# Questions and Answers on a Minibinder for a Thioredoxin Domain

The target is a thioredoxin domain-containing protein from Pseudomonadota; domains of this family typically carry a pair of cysteines that make and break disulfide bonds. The binder is a minibinder of 70 residues.

Target sequence: MLKHIILMLVLLSPLTEAAETSTTSAPLYTATFPGLDGQPVSLSQLRGKVAVVNFWATWCPPCRKEMPDLVAAYAKYHDRGVAFVGIAVEDDAERVQEFARAYKVEYPLATGKAEGIALLQALGNSVAGLPYTLVLDTQGNIVDRKRGPISPDRLEGALQEAMVAPAADSK
Starting binder sequence: MIRLEDFSRERLEERLRAVEEGDEGVIALVLALRGAEKILQNDPIYENPENRRRMREAAIRIVKEVLAAR

Predicted starting complex, target first:
Amino acid sequence: MLKHIILMLVLLSPLTEAAETSTTSAPLYTATFPGLDGQPVSLSQLRGKVAVVNFWATWCPPCRKEMPDLVAAYAKYHDRGVAFVGIAVEDDAERVQEFARAYKVEYPLATGKAEGIALLQALGNSVAGLPYTLVLDTQGNIVDRKRGPISPDRLEGALQEAMVAPAADSK
Amino acid sequence: MIRLEDFSRERLEERLRAVEEGDEGVIALVLALRGAEKILQNDPIYENPENRRRMREAAIRIVKEVLAAR
Repeated sequence: MLKHIILMLVLLSPLTEAAETSTTSAPLYTATFPGLDGQPVSLSQLRGKVAVVNFWATWCPPCRKEMPDLVAAYAKYHDRGVAFVGIAVEDDAERVQEFARAYKVEYPLATGKAEGIALLQALGNSVAGLPYTLVLDTQGNIVDRKRGPISPDRLEGALQEAMVAPAADSK
Repeated sequence: MIRLEDFSRERLEERLRAVEEGDEGVIALVLALRGAEKILQNDPIYENPENRRRMREAAIRIVKEVLAAR
């Protein structure tokens, strides 16, 4: 009787650990990437804010197709306290700068090919397919994450959710 | 420097399924890791449907070759 109870308690410990490995934003907030001006972009600055984090590349055609929608969303939500950051999965900051100028991207952009791939995989995108967009609330909960282009309606809905109900543990 | 060969077999198999399904973002990643960034950045080349079909076929072949070399 007692030996079987002890064995069952040991088996329950792995289930507790598995629950602790559910989706987390922690790798995001500890990351730092080179900015386009050579100054580091630390994603810890997103803590406490509703945030859109977009992984992309200038060589990624679906990323280019969605970029005007992200630029429009930034224009709409920037003054309402929503932070945006783009992580270019490439090391050519000059090319990213040229793209940013052409598409009128006004939110912070950073670069990092190997580091960007590692981070987006840690955030649940095992194939490292681009684009990859996360929407976070003020508590760091991932409200949405989308591999492939995110539609304006989906992004709007995720932002509305993130801005209205950030404290999941209070309800 | 990151290469396709640096991914695990499981991740490469997931990529193979994605490129076979026509996932444009994963196709672009596979080709970019083989140095095709300039071609991918050329909108007239990419917007041609025949070139997109050839790019998908090339991405499938590349991932299969990496898997077979293991």

The site on the target centers on Trp59, with Thr58, Pro61 and Pro62 beside it. Charged residues surround this patch: Arg64, Lys65, Arg95, Lys113 and Arg147 are positive, and Glu90 is negative. Ile117 and Gln121 lie on a helix, and Ser126 to Leu130 form a loop. The starting binder meets the site mainly with helices 1 to 4. Structures and outcomes alike are computed, not measured: each effect below reflects how a structure prediction model scores the interface.

Each step changes the running best, which is at first the starting design.

1. What happens when Gln41 to Arg is made in the binder's helix 3? The edit is predicted to bind better, and Arg41 joins the running best. The binder's Gln41 hydrogen-bonds to target Thr58 and rests against target Trp59. Arg41 keeps both contacts, reaches target Arg95 and forms a salt bridge with target Glu90. The new charge pairing probably helps, even though target Arg95, also positive, is close by.

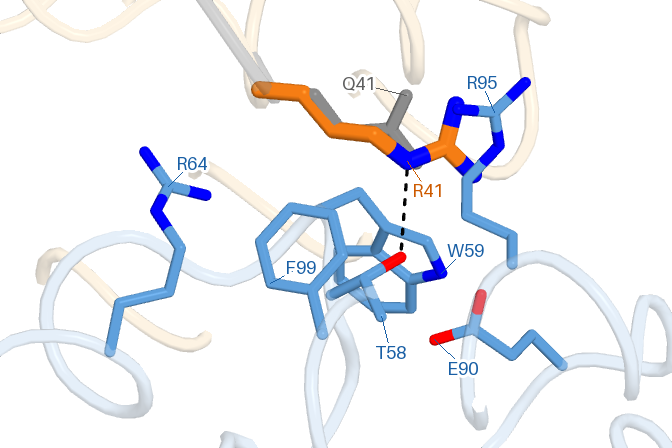
Close-up of Gln41 to Arg, with the old side chain gray, the new one orange and target residues including Thr58, Trp59, Glu90 and Arg95 blue. Here and below, any dashes link polar atoms that lie close in one sampled model; the text counts only contacts that most of the models share.

2. In helix 2 of the binder, how does Leu29 to Ile compare with the running best? Predicted affinity is about the same, so Leu29 stays. Leucine touches target Trp59 and Ala128; isoleucine touches both and adds target Ile117. The two side chains are equally greasy and similar in size, which may be why the exchange matters so little.

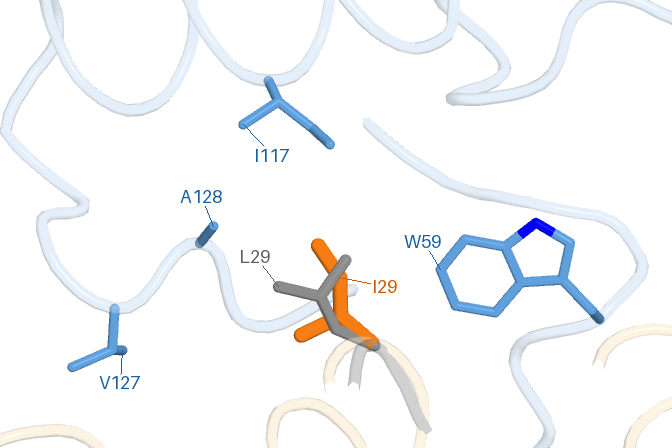
Close-up of Leu29 to Ile, with target Trp59, Ile117, Val127 and Ala128 drawn.

3. Does the binder tolerate Glu24 to Asp, at the start of helix 2? Predicted affinity is far lower, and the edit is dropped. The binder's Glu24 lies against target Pro62, whereas Asp24 holds no lasting contact with the target, and the whole binder settles in a different position. Aspartate has the same charge but a shorter side chain, so lost reach is a plausible cause. Because the binder moves, the loss can't be pinned on that one contact.

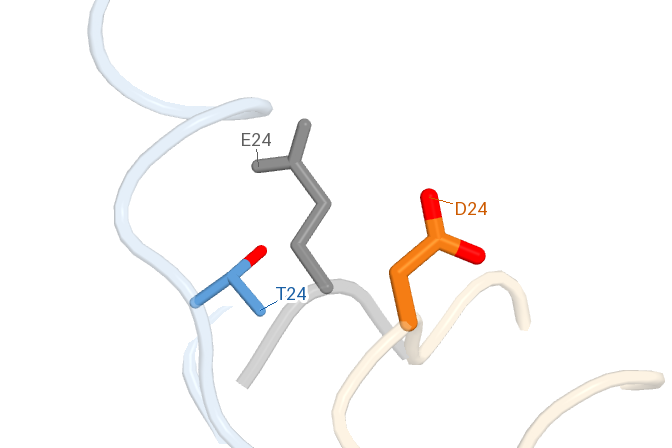
Close-up of Glu24 to Asp, with the old binder laid onto the new pose and target Thr24 drawn.

4. Back at position 29, what does Leu29 to Val do? It is predicted to bind about as well as the running best, which remains unchanged. Valine keeps the contact with target Trp59 but exchanges target Ala128 for target Leu130. As with isoleucine, a nonpolar side chain is retained, and that seems to be enough here.

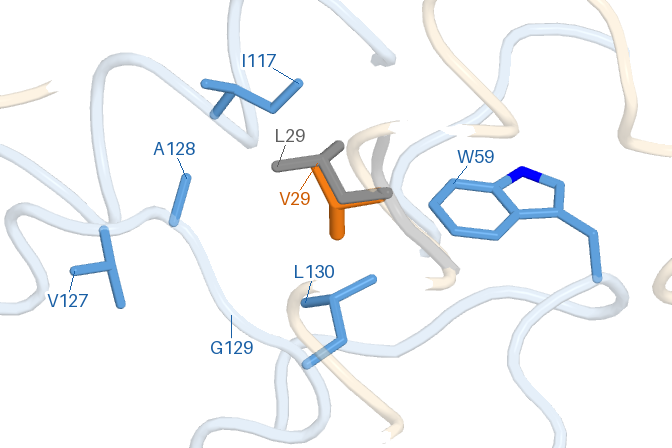
Close-up of Leu29 to Val, with target residues including Trp59, Ala128 and Leu130 drawn.

5. What if the charge in helix 3 is reversed, with Arg41 to Asp? This is expected to hurt badly, and Arg41 is kept. Asp41 still touches target Trp59 and forms salt bridges with target Arg64 and Arg95, but the hydrogen bond to target Thr58 and the salt bridge with target Glu90 are gone. Elsewhere, the binder's Phe7 leaves target Ile117 and its Leu29 leaves target Trp59. Aspartate has the same charge as target Glu90, so it can't replace that pairing, and its new salt bridges evidently don't make up for the losses.

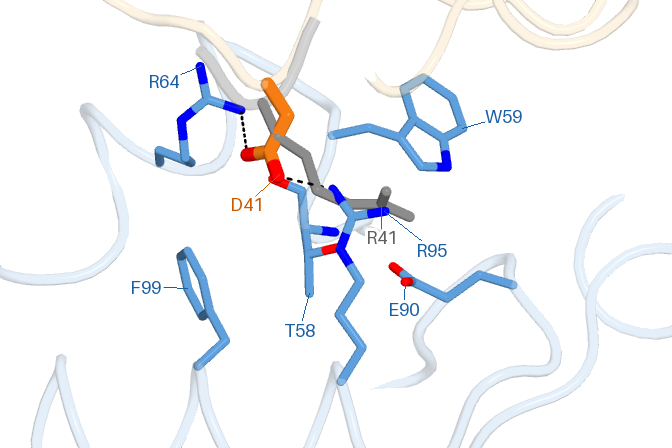
Close-up of Arg41 to Asp, with target residues including Trp59, Arg64, Glu90 and Arg95 drawn.

6. Two edits arrive together: Leu29 to Phe in helix 2 and Tyr46 to Asn in helix 4. How does the pair fare? It is predicted to bind worse, and neither edit is kept. Phe29 holds target Trp59 and Ala128 and adds target Ile117, while Asn46 still touches target Pro61, as Tyr46 does. Three other binder contacts vanish: Phe7 with target Ile117, Arg11 with target Gln121, and Glu37 with target Lys113. Taken alone, this step can't say which edit is to blame.

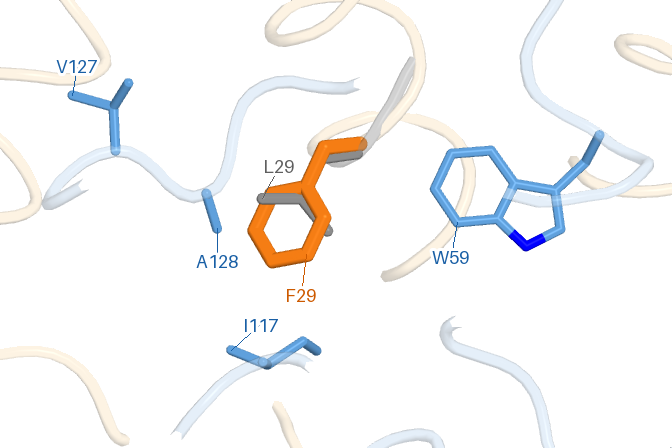
Close-up of Leu29 to Phe from the paired step, with target Trp59, Ile117, Val127 and Ala128 drawn.

7. And Leu29 to Phe by itself? Predicted affinity hardly differs from that of the running best, which stands. Phe29 makes the same contacts as in the pair, and the same three contacts are lost elsewhere; the binder's Arg15 gains a hydrogen bond to the backbone of target Ser126. Since phenylalanine alone costs little, the pair's deficit most likely comes from Tyr46 to Asn. Asparagine is smaller, polar and not aromatic, so it may suit target Pro61 less well.

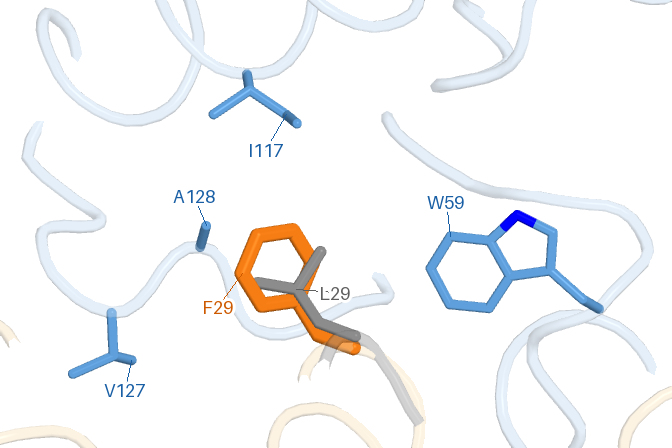
Close-up of Leu29 to Phe made alone, with target Trp59, Ile117, Val127 and Ala128 drawn.

8. How does Val26 to Ser, also in helix 2, turn out? Predicted affinity is lower, so the valine stays. The binder's Val26 sits snugly against target Val127; Ser26 only grazes target Val127 and Gly129. Serine is smaller and polar, a likely handicap beside a greasy valine.

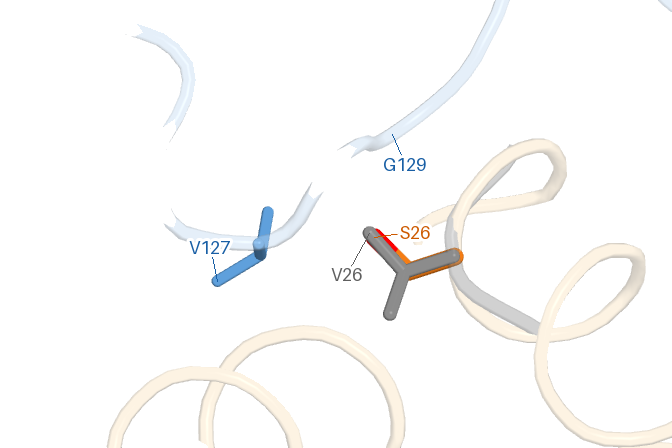
Close-up of Val26 to Ser, with target Val127 and Gly129 drawn.

9. What is the effect of Arg11 to Gln in helix 1? It is expected to help, and Gln11 becomes part of the running best. The contacts don't readily explain why. Arg11 hydrogen-bonds to target Gln121 and lies against it, while Gln11 makes only slight contact with target Gln121 and Ser126. The one visible gain is that the binder's Phe7 now also touches target Gln121.

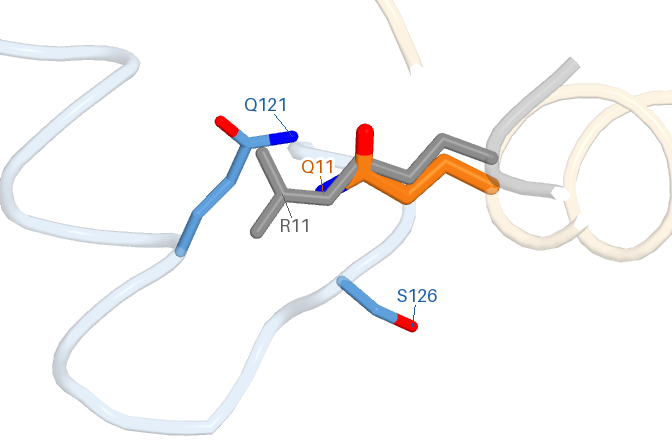
Close-up of Arg11 to Gln, with target Gln121 and Ser126 drawn.

10. Can a greasy residue stand in for an acidic one in helix 3, with Glu37 to Leu? Predicted affinity falls sharply, and Glu37 is retained. The binder's Glu37 touches target Trp59 and forms a salt bridge with target Lys113. For Leu37 the model finds no placement it trusts, so its contacts can't be read. Leucine has no charge to offer target Lys113, but that may not be the whole story: step 7 loses the same salt bridge at little cost.

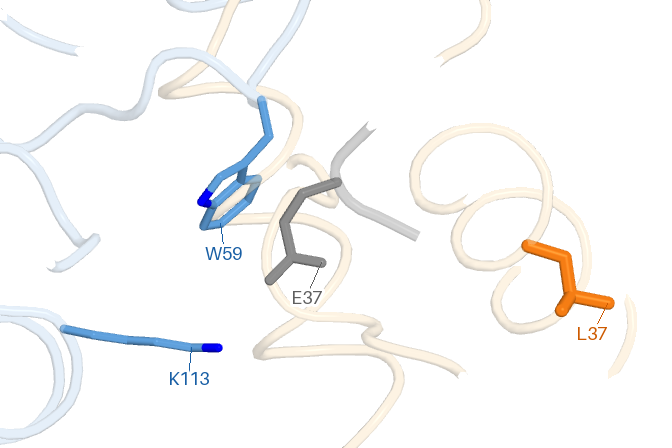
Close-up of Glu37 to Leu, with the variant laid onto the earlier design's pose and target Trp59 and Lys113 drawn.

11. What does Asp43 to Glu change in helix 4? Almost nothing: predicted affinity is level with the running best, which keeps Asp43. Either side chain forms a salt bridge with target Arg64. Both are negative, and the extra length of glutamate appears to bring neither benefit nor harm.

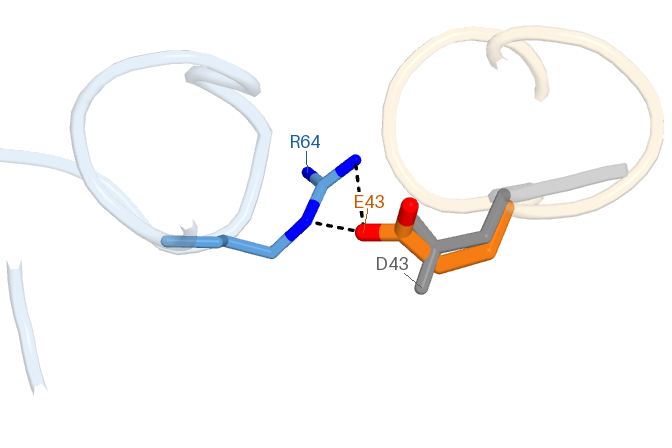
Close-up of Asp43 to Glu, with target Arg64 drawn.

12. Arg15 to Ala in helix 1 is combined with Arg41 to Lys in helix 3. Where does that leave the binder? It is predicted to bind about equally well, and neither edit is carried forward. Ala15 still touches target Val127 but loses the hydrogen bond to its backbone. Lys41 keeps target Trp59 but not the hydrogen bond to target Thr58 or the salt bridge with target Glu90. Meanwhile, the binder's Glu14 gains a salt bridge with target Arg147, and its Gln11 now rests on target Ser126. Such gains may offset the losses, but the two edits' separate effects remain unknown.

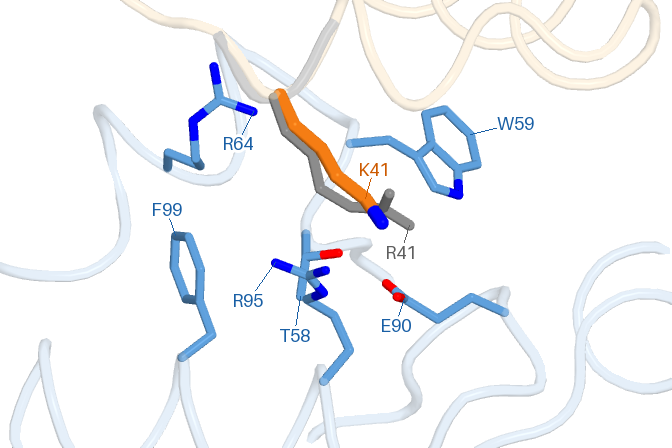
Close-up of Arg41 to Lys, with target residues including Thr58, Trp59, Glu90 and Arg95 drawn.

13. Is there an advantage in a larger side chain at Ala28 to Val, in helix 2? None is predicted: affinity is about the same, and Ala28 remains. Both residues touch target Trp59, and Val28 also reaches target Pro61. However, the binder's neighboring Leu29 loses its contact with target Trp59, so the gain and the loss may cancel.

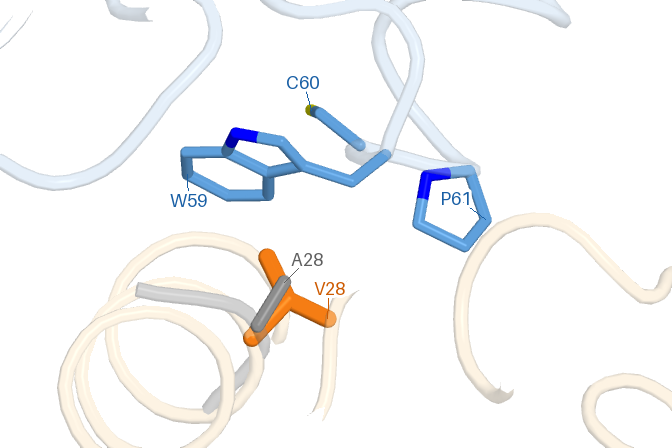
Close-up of Ala28 to Val, with target Trp59, Cys60 and Pro61 drawn.

14. How does an aromatic residue do in helix 3, with Arg41 to Tyr? It is predicted to bind worse, so Arg41 holds its place. Tyr41 has plenty of contacts: hydrogen bonds to target Thr58 and Arg95, and contact with target Trp59 and Phe99. What it lacks is the salt bridge with target Glu90, which an uncharged side chain can't form, and this may account for part of the loss. The binder's Glu37 also loses its salt bridge with target Lys113.

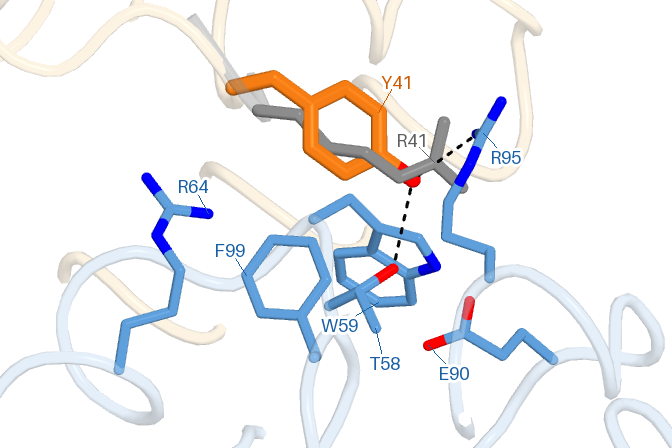
Close-up of Arg41 to Tyr, with target residues including Thr58, Trp59, Glu90, Arg95 and Phe99 drawn.

15. Finally, Arg15 to Met and Ala18 to Leu are made together in helix 1. What follows? Predicted affinity is higher, and both edits enter the running best. Met15 stays against target Val127 without the hydrogen bond to its backbone, while Leu18, where alanine had no steady contact, reaches target Val127 and Arg147. The binder's Gln11 gains a hydrogen bond to the backbone of target Ser126, its Phe7 moves to target Ala128, and its Glu14 loses its hydrogen bond to target Ser126. More nonpolar surface against target Val127 probably helps, but the credit can't be divided between the edits.

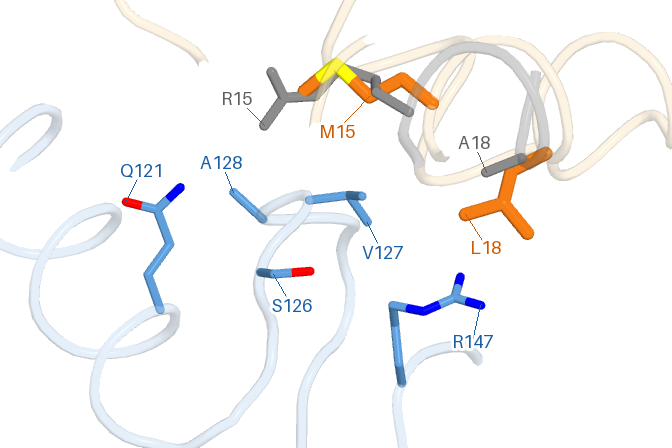
Close-up of Arg15 to Met and Ala18 to Leu, with target residues including Ser126, Val127, Ala128 and Arg147 drawn.

The overall best is therefore the design with Gln11, Met15, Leu18 and Arg41, and it is predicted to bind far better than the starting one.

Final binder sequence: MIRLEDFSREQLEEMLRLVEEGDEGVIALVLALRGAEKILRNDPIYENPENRRRMREAAIRIVKEVLAAR

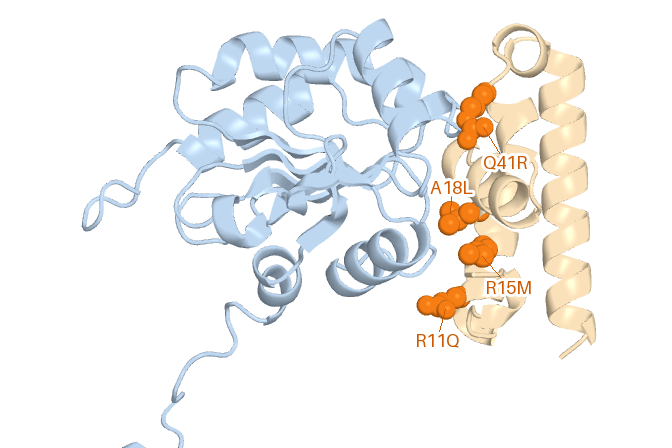
The whole final complex, with the target pale blue, the binder pale orange and the side chains that differ from the start shown as orange spheres.

What does this target want from a binder? The predictions favor a nonpolar surface over target Trp59, edged with well-placed charges. In helix 2, position 29 accepts leucine, isoleucine, valine or phenylalanine, and position 28 takes alanine or valine. Position 26 favors valine over serine, though that was tested before helix 1 changed, and Val26 has no listed contact in the final design.

In helix 3, position 41 favors arginine, which pairs with target Glu90. Glutamine and tyrosine do less well there and aspartate much worse, while lysine was tried only alongside another edit. Position 37 favors glutamate, near target Lys113, over leucine. An acidic residue of either length serves at position 43, facing target Arg64, but position 24 strongly favors glutamate over the shorter aspartate. Tyrosine at position 46, against target Pro61, looks preferable to asparagine.

In helix 1, glutamine is favored at position 11, for reasons the contacts leave unclear. Methionine at 15 and leucine at 18 are favored as a pair beside target Val127. The things to avoid are a negative charge at position 41, a shortened side chain at 24 and the loss of the acid at 37.